A phenylalanine on a greasy stretch of helix marks this site on the coenzyme Q-binding protein COQ10 START domain-containing protein from Psittacicella. Nearby, a strand and its adjoining loop offer polar side chains and backbone for hydrogen bonding. The binder is an 85-residue minibinder. All structures here are predicted, and every outcome is computed from them rather than measured.

Target sequence: MIVEHSIDVEYTCEQMFNLVANYEDYPIFIKNCKSSKTFTQKDNEVVAELEMSFAGISQKFSTLTKFYPNEKITMDLAEGPFEKLRGFWLFSDISSEGSGKKTRVQFYMDYKMNLFIEFLVGNKFKLAMVNMVDSFIHRAQTIYS

Starting binder: SPLAGMTLEEMLQFLQAAMPMLEQMKAAAEAGESEGSPVYVDESPEGIEEHEELMEDVEEEIAFVRRMMRHNPGPRRHRHHHRNN

Structure prediction before any mutation:
């Protein structure tokens, strides 16, 4: 299953990278996120643990997450109810004349759940990932004005 | 759909195998023993009630697939039963 979604925003790559990288704030503004925690592994690597809720079913998973400041975040499955999970965020400066105040934020995720878990959560996980990306538009407006 | 492309027999086997797993998840939630599970039923009355509704839908789907197998012997592609949204 592939999730691809992007947003264009009037904020810098640094601003948007910092929002997306701050996993522990996710429960404040991401509708389906019950908790989000990070555990530092190395300089630019964390294990990010997310707990998502879908109509009475909760799902917890973690990724090995690597940060490339202001440019990219990569995610690979660490633990969770997935056969496969791989993803990334890209932050591209699309401003005119070098202002730096317009960024394309791209999200990509390729995942597969076992048949029983797919039956339980189905399309709700994919929709939650798309909605998560869109919620960063409103979060940026709140934080950066 | 995770069930798309299954024969009626494969669908029946999947649904029948799913019921004891759903029962175990409900029992864990009722006992407050969900901690450590990567997928679990919320321990609130609302979460348990929503899970019970899912279990009822699965029982109805089992009954529907059995009726289809009796009236249409031989391999047929399963169509999702639309009785509950």
């Amino acid at each position: 299953m592939i999730v691809e979604h992007s947003i264009d925003v009037e904020y810098t790559c640094e601003q948007m990278f910092n929002l997306v990288a701050n996993y522990e704030d996710y429960p404040i503004f991401i509708k389906n996120c019950k908790s989000s925690k990070t555990f530092t592994q190395k300089d630019n690597e964390v294990v990010a643990e997310l707990e998502m809720s879908f109509a009475g079913i909760s799902q917890k998973f973690s990724t090995l997450t690597k940060f490339y400041p202001n440019e990219k975040i990569t995610m690979d499955l660490a633990e969770g109810p997935f056969e496969k999970l791989r993803g990334f965020w890209l932050f591209s400066d699309i401003s005119s004349e070098g202002s730096g105040k317009k960024t394309r934020v791209q999200f990509y995720m390729d995942y597969k759940m076992n048949l029983f878990i797919e039956f339980l959560v189905g399309n709700k996980f994919k929709l939650a990932m798309v909605n998560m990306v869109d919620s960063f538009i409103h979060r940026a407006q709140t934080i950066y004005s | 759909s995770p069930l798309a492309g299954m024969t009626l027999e494969e669908m029946l086997q999947f649904l029948q195998a799913a019921m004891p797993m759903l029962e175990q998840m409900k029992a864990a939630a009722e006992a407050g023993e969900s901690e450590g599970s990567p997928v679990y039923v919320d321990e609130s009355p609302e979460g348990i009630e929503e899970h019970e509704e899912l279990m009822e839908d699965v029982e109805e789907e089992i009954a529907f697939v059995r009726r289809m197998m009796r009236h249409n012997p031989g391999p047929r592609r399963h169509r999702h039963h639309h009785r509950n949204n």

That phenylalanine is the target's Phe119, flanked by Leu115, Phe116 and Leu120. The binder meets this patch with its N-terminal loop and two helices, while its central loop runs along the target's Gly56 to Lys60. Each candidate alters the running best, initially the starting binder.

The first candidate combines L22F and V58A. The binder's Leu22, in the first helix, rests on the target's Phe116, and its Val58, in the second, on Phe119. The pair ranks worse. Phe22 lies against the target's Phe119 and Leu120 instead, Ala58 still reaches Phe119, and the binder's Pro2 and Pro38 lose contacts. Moving bulk between the helices may unsettle their fit.

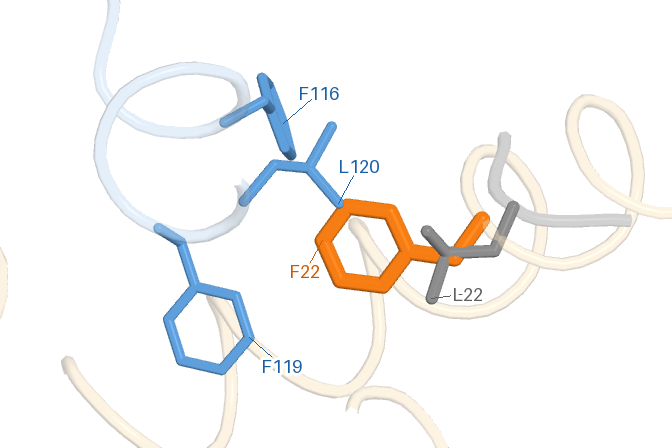
L22F beside the target's Phe116, Phe119 and Leu120, with the old side chain gray, the new one orange and target residues blue. Dashes in these pictures mark polar contacts in a single prediction; some don't hold up in repeat predictions, and the text doesn't count them.

A18V and L22V alter two first-helix residues that both touch the target's Phe116. The modelled interaction gets weaker. Val18 adds Phe119 to its contacts and Val22 switches to Leu120, but the binder's Met25 loses both Phe116 and Leu120. Valine, branched close to the backbone, may sit poorly in this helix.

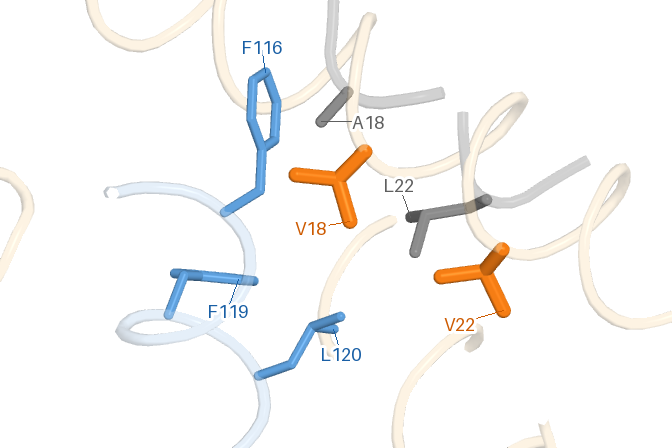
A18V and L22V with the target's Phe116, Phe119 and Leu120.

F14V shrinks a first-helix residue covering the target's Leu115, Phe116 and Phe119, while V39Y enlarges a central-loop residue touching its Pro81 and Ile117. Together they are expected to enhance affinity, and both enter the running best. The pose shifts, and Val14 gives up Leu115. Tyr39 keeps valine's partners, reaches the target's Ile57 and Gln59, and hydrogen-bonds to the backbone of Pro81. A ring with a polar tip plausibly suits this partly greasy spot, though F14V may also contribute.

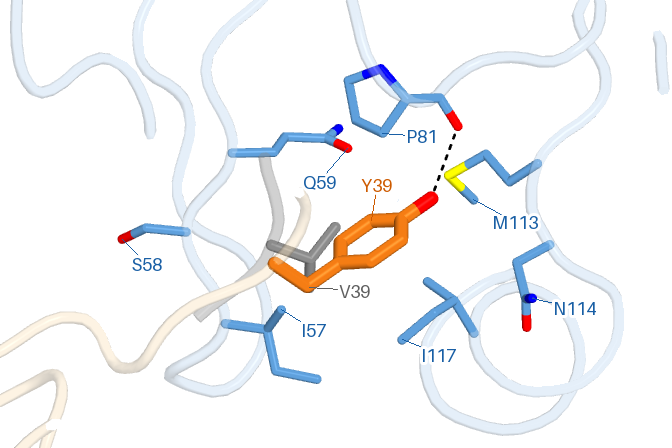
V39Y among the target's Ile57, Gln59, Pro81 and Ile117.

Next come P2V and A18S, where the binder's Pro2 now touches the target's Met1 and Ala18 touches its Leu120. The ranking is essentially unchanged, and neither is kept. Val2 only grazes the target's Leu115, while Ser18 stays on Leu120, probably because serine is close to alanine in size.

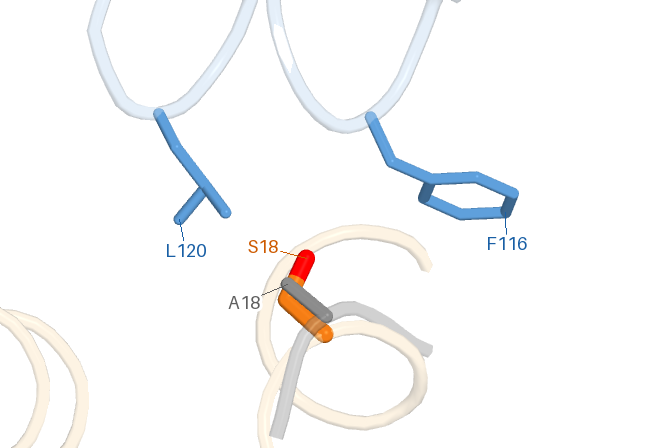
A18S near the target's Phe116 and Leu120.

Y40V is paired with G47K. The binder's Tyr40 lies on the target's Ser58 and Gln59, hydrogen-bonding to Glu51 and, backbone to backbone, to Ser58. Gly47, in the second helix, just brushes the target's Gly56. The candidate ranks far worse, with no reliable placement on the target. Valine lacks tyrosine's broad face and hydroxyl, and lysine may crowd a spot that glycine leaves open.

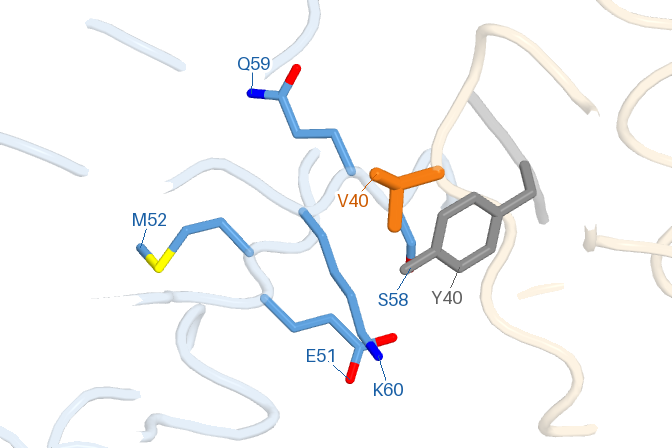
Y40V laid onto the earlier pose, with the target's Glu51, Ser58, Gln59 and Lys60.

In M6Y with E50T, the binder's Met6 starts out against the target's Phe119. Glu50, in the second helix, touches the target's Ala55 and hydrogen-bonds to the backbone of Gly56. The changes are predicted to destabilize the complex greatly, and its arrangement becomes uncertain. Threonine is probably too short for glutamate's bond, although the rigid ring at position 6 could also be responsible.

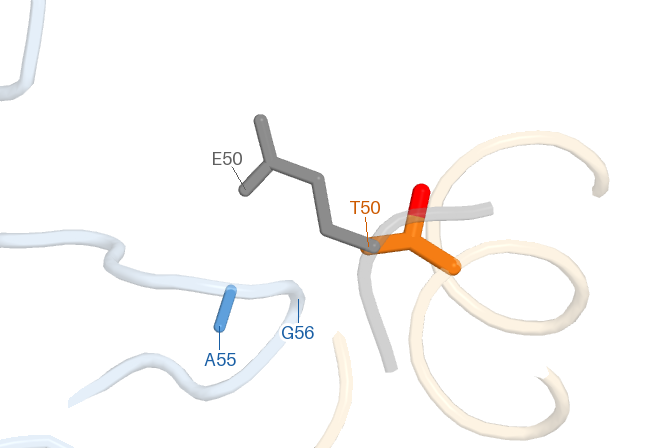
E50T beside the target's Ala55 and Gly56.

A17I enlarges a first-helix contact with the target's Phe116, and Y39L replaces the tyrosine spanning its Ile57, Gln59, Pro81 and Ile117. This is expected to reduce affinity. Ile17 stays on Phe116, but Leu39 holds only Ile57 and Ile117, without the hydrogen bond to Pro81. A greasy side chain alone seems insufficient at position 39.

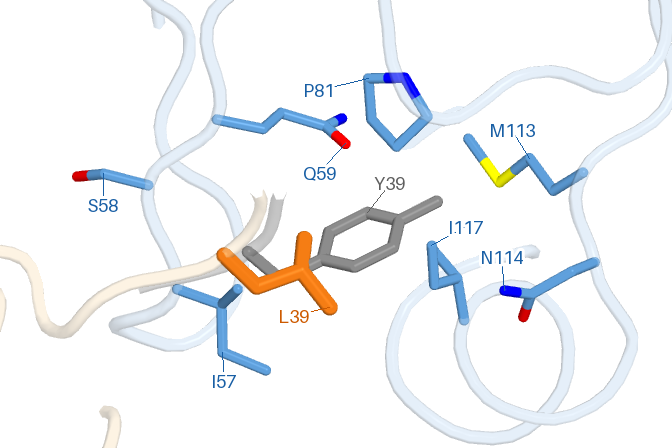
Y39L with the target's Ile57, Gln59, Pro81 and Ile117.

S1D, L15A and A18S arrive together. The binder's Ser1 skims the target's Met1, while Leu15 touches its Phe119 and Ala18 its Leu120. The modelled interaction gets stronger, and all three changes carry forward. Asp1 remains peripheral, Ala15 keeps Phe119, and Ser18 touches both Phe119 and Leu120. The binder's Val14 regains Leu115 and its Val58 regains Phe119, though Met6 leaves that ring. Less bulk at position 15 may let the helices settle around Phe119, but no change is isolated, and A18S belonged to a neutral pair earlier.

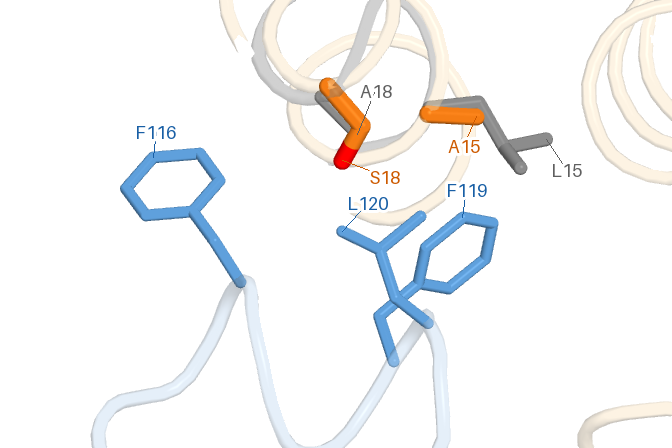
A18S and L15A facing the target's Phe116, Phe119 and Leu120.

L3Y and Y39W enlarge two binder loop residues: Leu3, on the target's Phe119, and Tyr39, bonded to the backbone of its Pro81. The candidate ranks much worse. Tyr3 stays on Phe119, but the binder's Met11 loses it. Trp39 keeps tyrosine's packing partners and adds the target's Met113, yet lacks the hydrogen bond. As with leucine, that missing bond is a plausible cost.

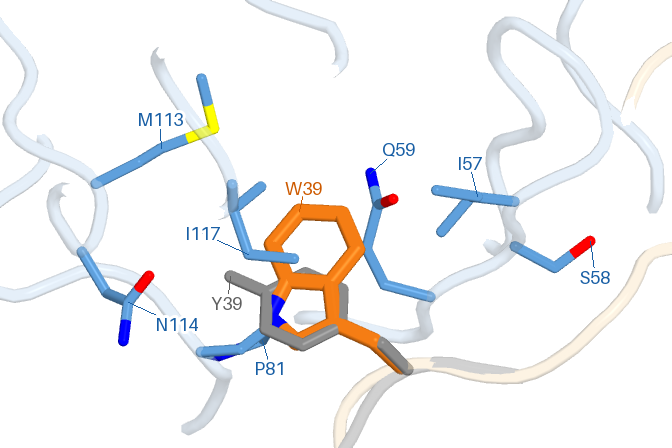
Y39W among the target's Ile57, Gln59, Pro81, Met113 and Ile117.

D42E and R83K both preserve charge. Asp42, in the binder's central loop, forms a salt bridge with the target's Lys34, a hydrogen bond with Ser53 and a backbone bond with Gly56. Arg83, in the tail, has no lasting contact. A large reduction in affinity is expected. Glu42 loses those bonds and merely brushes the target's Lys34 and Ser58, while Lys83 stays unattached. One extra methylene probably puts the carboxylate out of register.

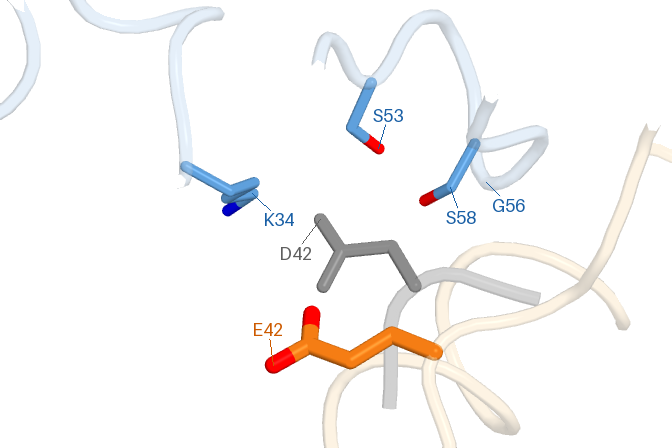
D42E with the target's Lys34, Ser53, Gly56 and Ser58.

A15V and E50H change the binder's alanine on the target's Phe119 and its glutamate at Ala55 and Gly56. The pair is predicted to destabilize the complex. Val15 still meets Phe119, but the binder's Met11 and Val58 no longer do. His50 touches Ala55 without bonding to Gly56. Both crowding and the lost bond may count.

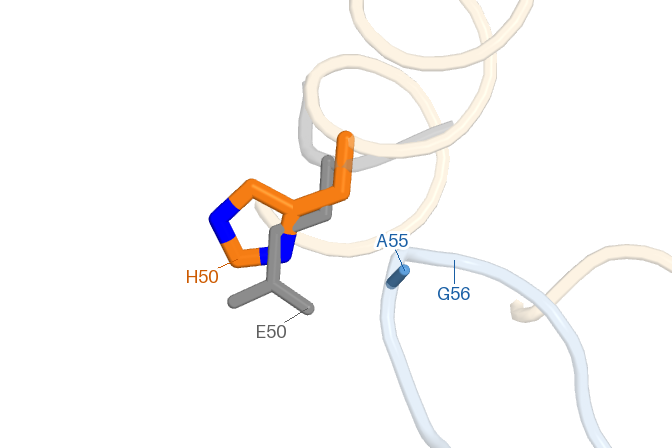
E50H next to the target's Ala55 and Gly56.

D1L replaces the binder's aspartate at the fringe of the target's Met1, and E50K reverses the charge of the residue bonded to its Gly56. The modelled interaction gets much weaker. Leu1 finds the target's Phe119 and Leu120, while the binder's Pro2 loses Met1 and Glu118. Lys50 keeps Ala55 but drops the hydrogen bond and approaches the target's Lys31, where like charges probably repel.

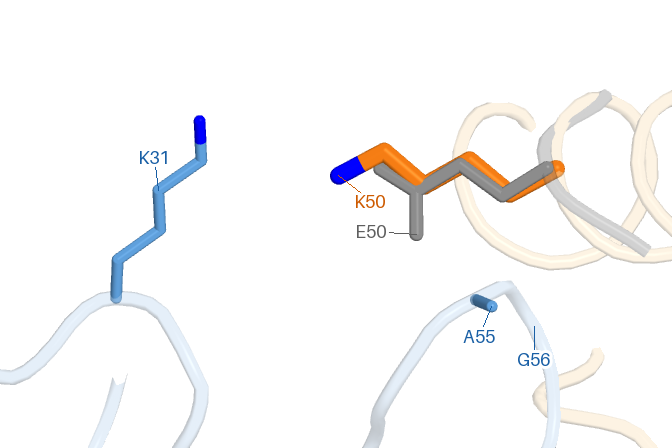
E50K with the target's Lys31, Ala55 and Gly56.

Another candidate brings L22M, L54F and E61M. The binder's Leu22 touches the target's Leu120, and in the second helix Leu54 sits against Ile57 and Leu120 while Glu61 grazes Phe119. It ranks far worse, and no dependable pose emerges. A ring may overfill the space at position 54, but there are no trustworthy contacts to separate the causes.

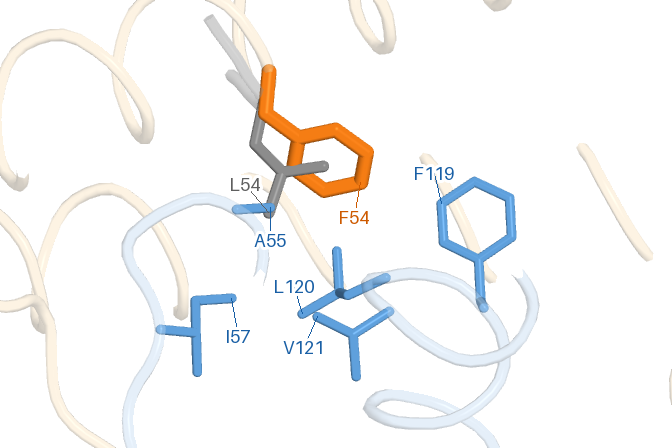
L54F among the target's Ala55, Ile57, Phe119, Leu120 and Val121.

M11I, S18R and H82E involve the binder's Met11 on the target's Phe119, Ser18 on Phe119 and Leu120, and His82, free in the tail. They are expected to reduce affinity sharply, and the binder's position is left in doubt. A long, charged arginine pressed into this greasy patch is the likeliest difficulty.

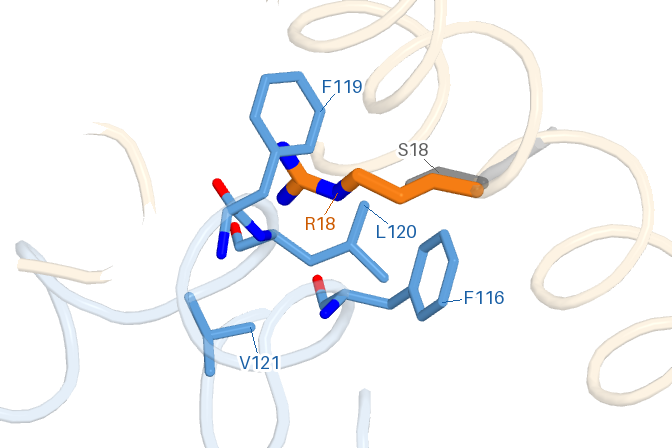
S18R laid onto the earlier pose, facing the target's Phe116, Phe119, Leu120 and Val121.

Y40Q, L54N and N85D replace the binder's tyrosine along the target's Ser58 and Gln59, its leucine on Ile57 and Leu120, and its unengaged terminal asparagine. The complex is predicted to be far less stable, with no well-defined arrangement. Polar amides probably stand in poorly for the ring and the leucine, and either loss might suffice.

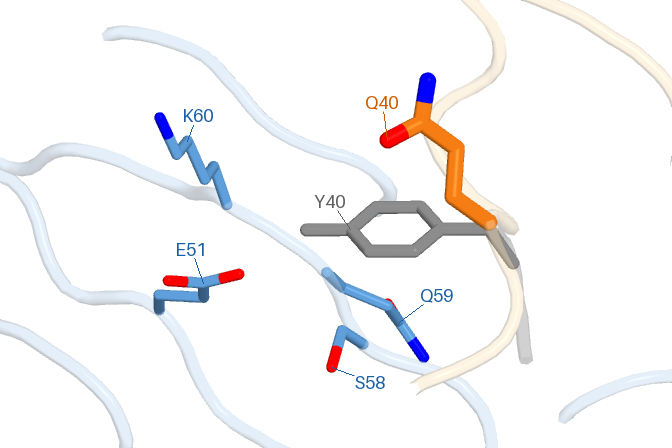
Y40Q with the target's Glu51, Ser58, Gln59 and Lys60.

Y40F and E50M alter two hydrogen-bonding side chains of the binder, Tyr40 reaching the target's Glu51 and Glu50 the backbone of its Gly56. The modelled interaction gets far weaker. Phe40 keeps the backbone bond to the target's Ser58 and lies against Glu51, Ser58, Gln59 and Lys60, and Met50 still touches Ala55. Both side-chain bonds are gone, however, which suggests that packing cannot replace at least one of them.

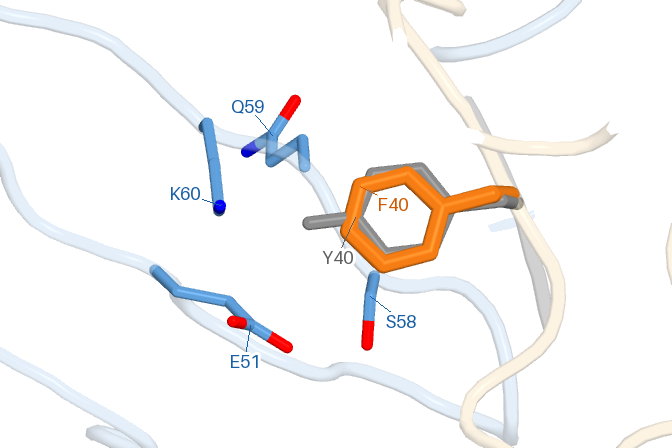
Y40F against the target's Glu51, Ser58, Gln59 and Lys60.

P20Q changes a first-helix proline with no regular target contact, and H51F a second-helix histidine resting on the target's Gly56. The candidate ranks better and becomes the running best. Phe51 covers both Gly56 and Ile57, while Gln20 stays clear of the target. The binder's Val14 loses Phe116, and Asp42 packs less against Lys34 but keeps the salt bridge. A nonpolar ring may suit the bare glycine and its greasy neighbour, and removing proline may steady the helix.

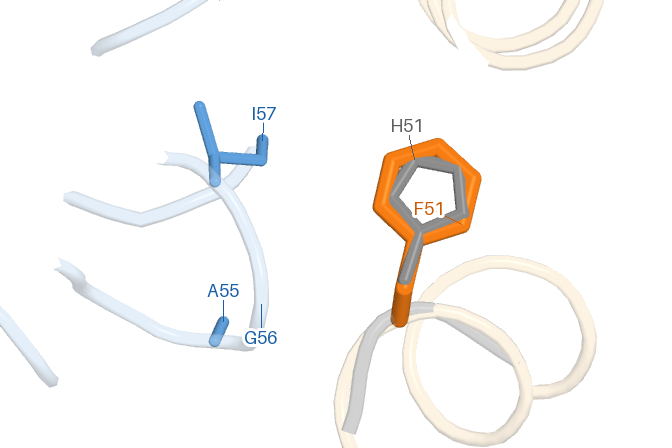
H51F over the target's Ala55, Gly56 and Ile57.

This is the best design overall, carrying S1D, F14V, L15A, A18S, P20Q, V39Y and H51F. It ranks far better than the start, and its interface is predicted with confidence.

Final binder: DPLAGMTLEEMLQVAQASMQMLEQMKAAAEAGESEGSPYYVDESPEGIEEFEELMEDVEEEIAFVRRMMRHNPGPRRHRHHHRNN

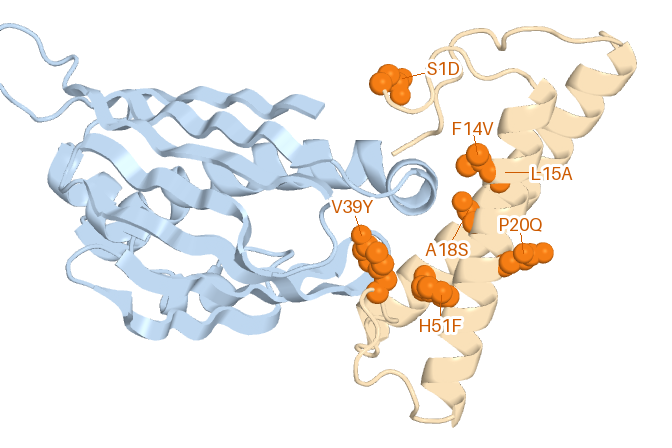
The whole final complex, with the target pale blue, the binder pale orange and side chains that differ from the start as orange spheres.

Because the changes came in groups, the preferences at single positions remain inferences. Against the target's Phe119 and Leu120, the predictions favor compact residues at binder positions 14, 15 and 18, here valine, alanine and serine. They also favor keeping Leu22 and Leu54 against the target's Ile57 and Leu120, with phenylalanine at binder position 51 over Gly56 and Ile57.

Along the strand and loop, they favor precisely placed polar groups. The binder's Tyr39 bonds to the backbone of the target's Pro81, Tyr40 to Glu51 and Ser58, Asp42 to Lys34, Ser53 and Gly56, and Glu50 to the backbone of Gly56. The predictions argue against trading those bonds for greasy contact, lengthening Asp42, placing positive charge near the target's Lys31, or pushing a large charged side chain into the patch around its Phe119.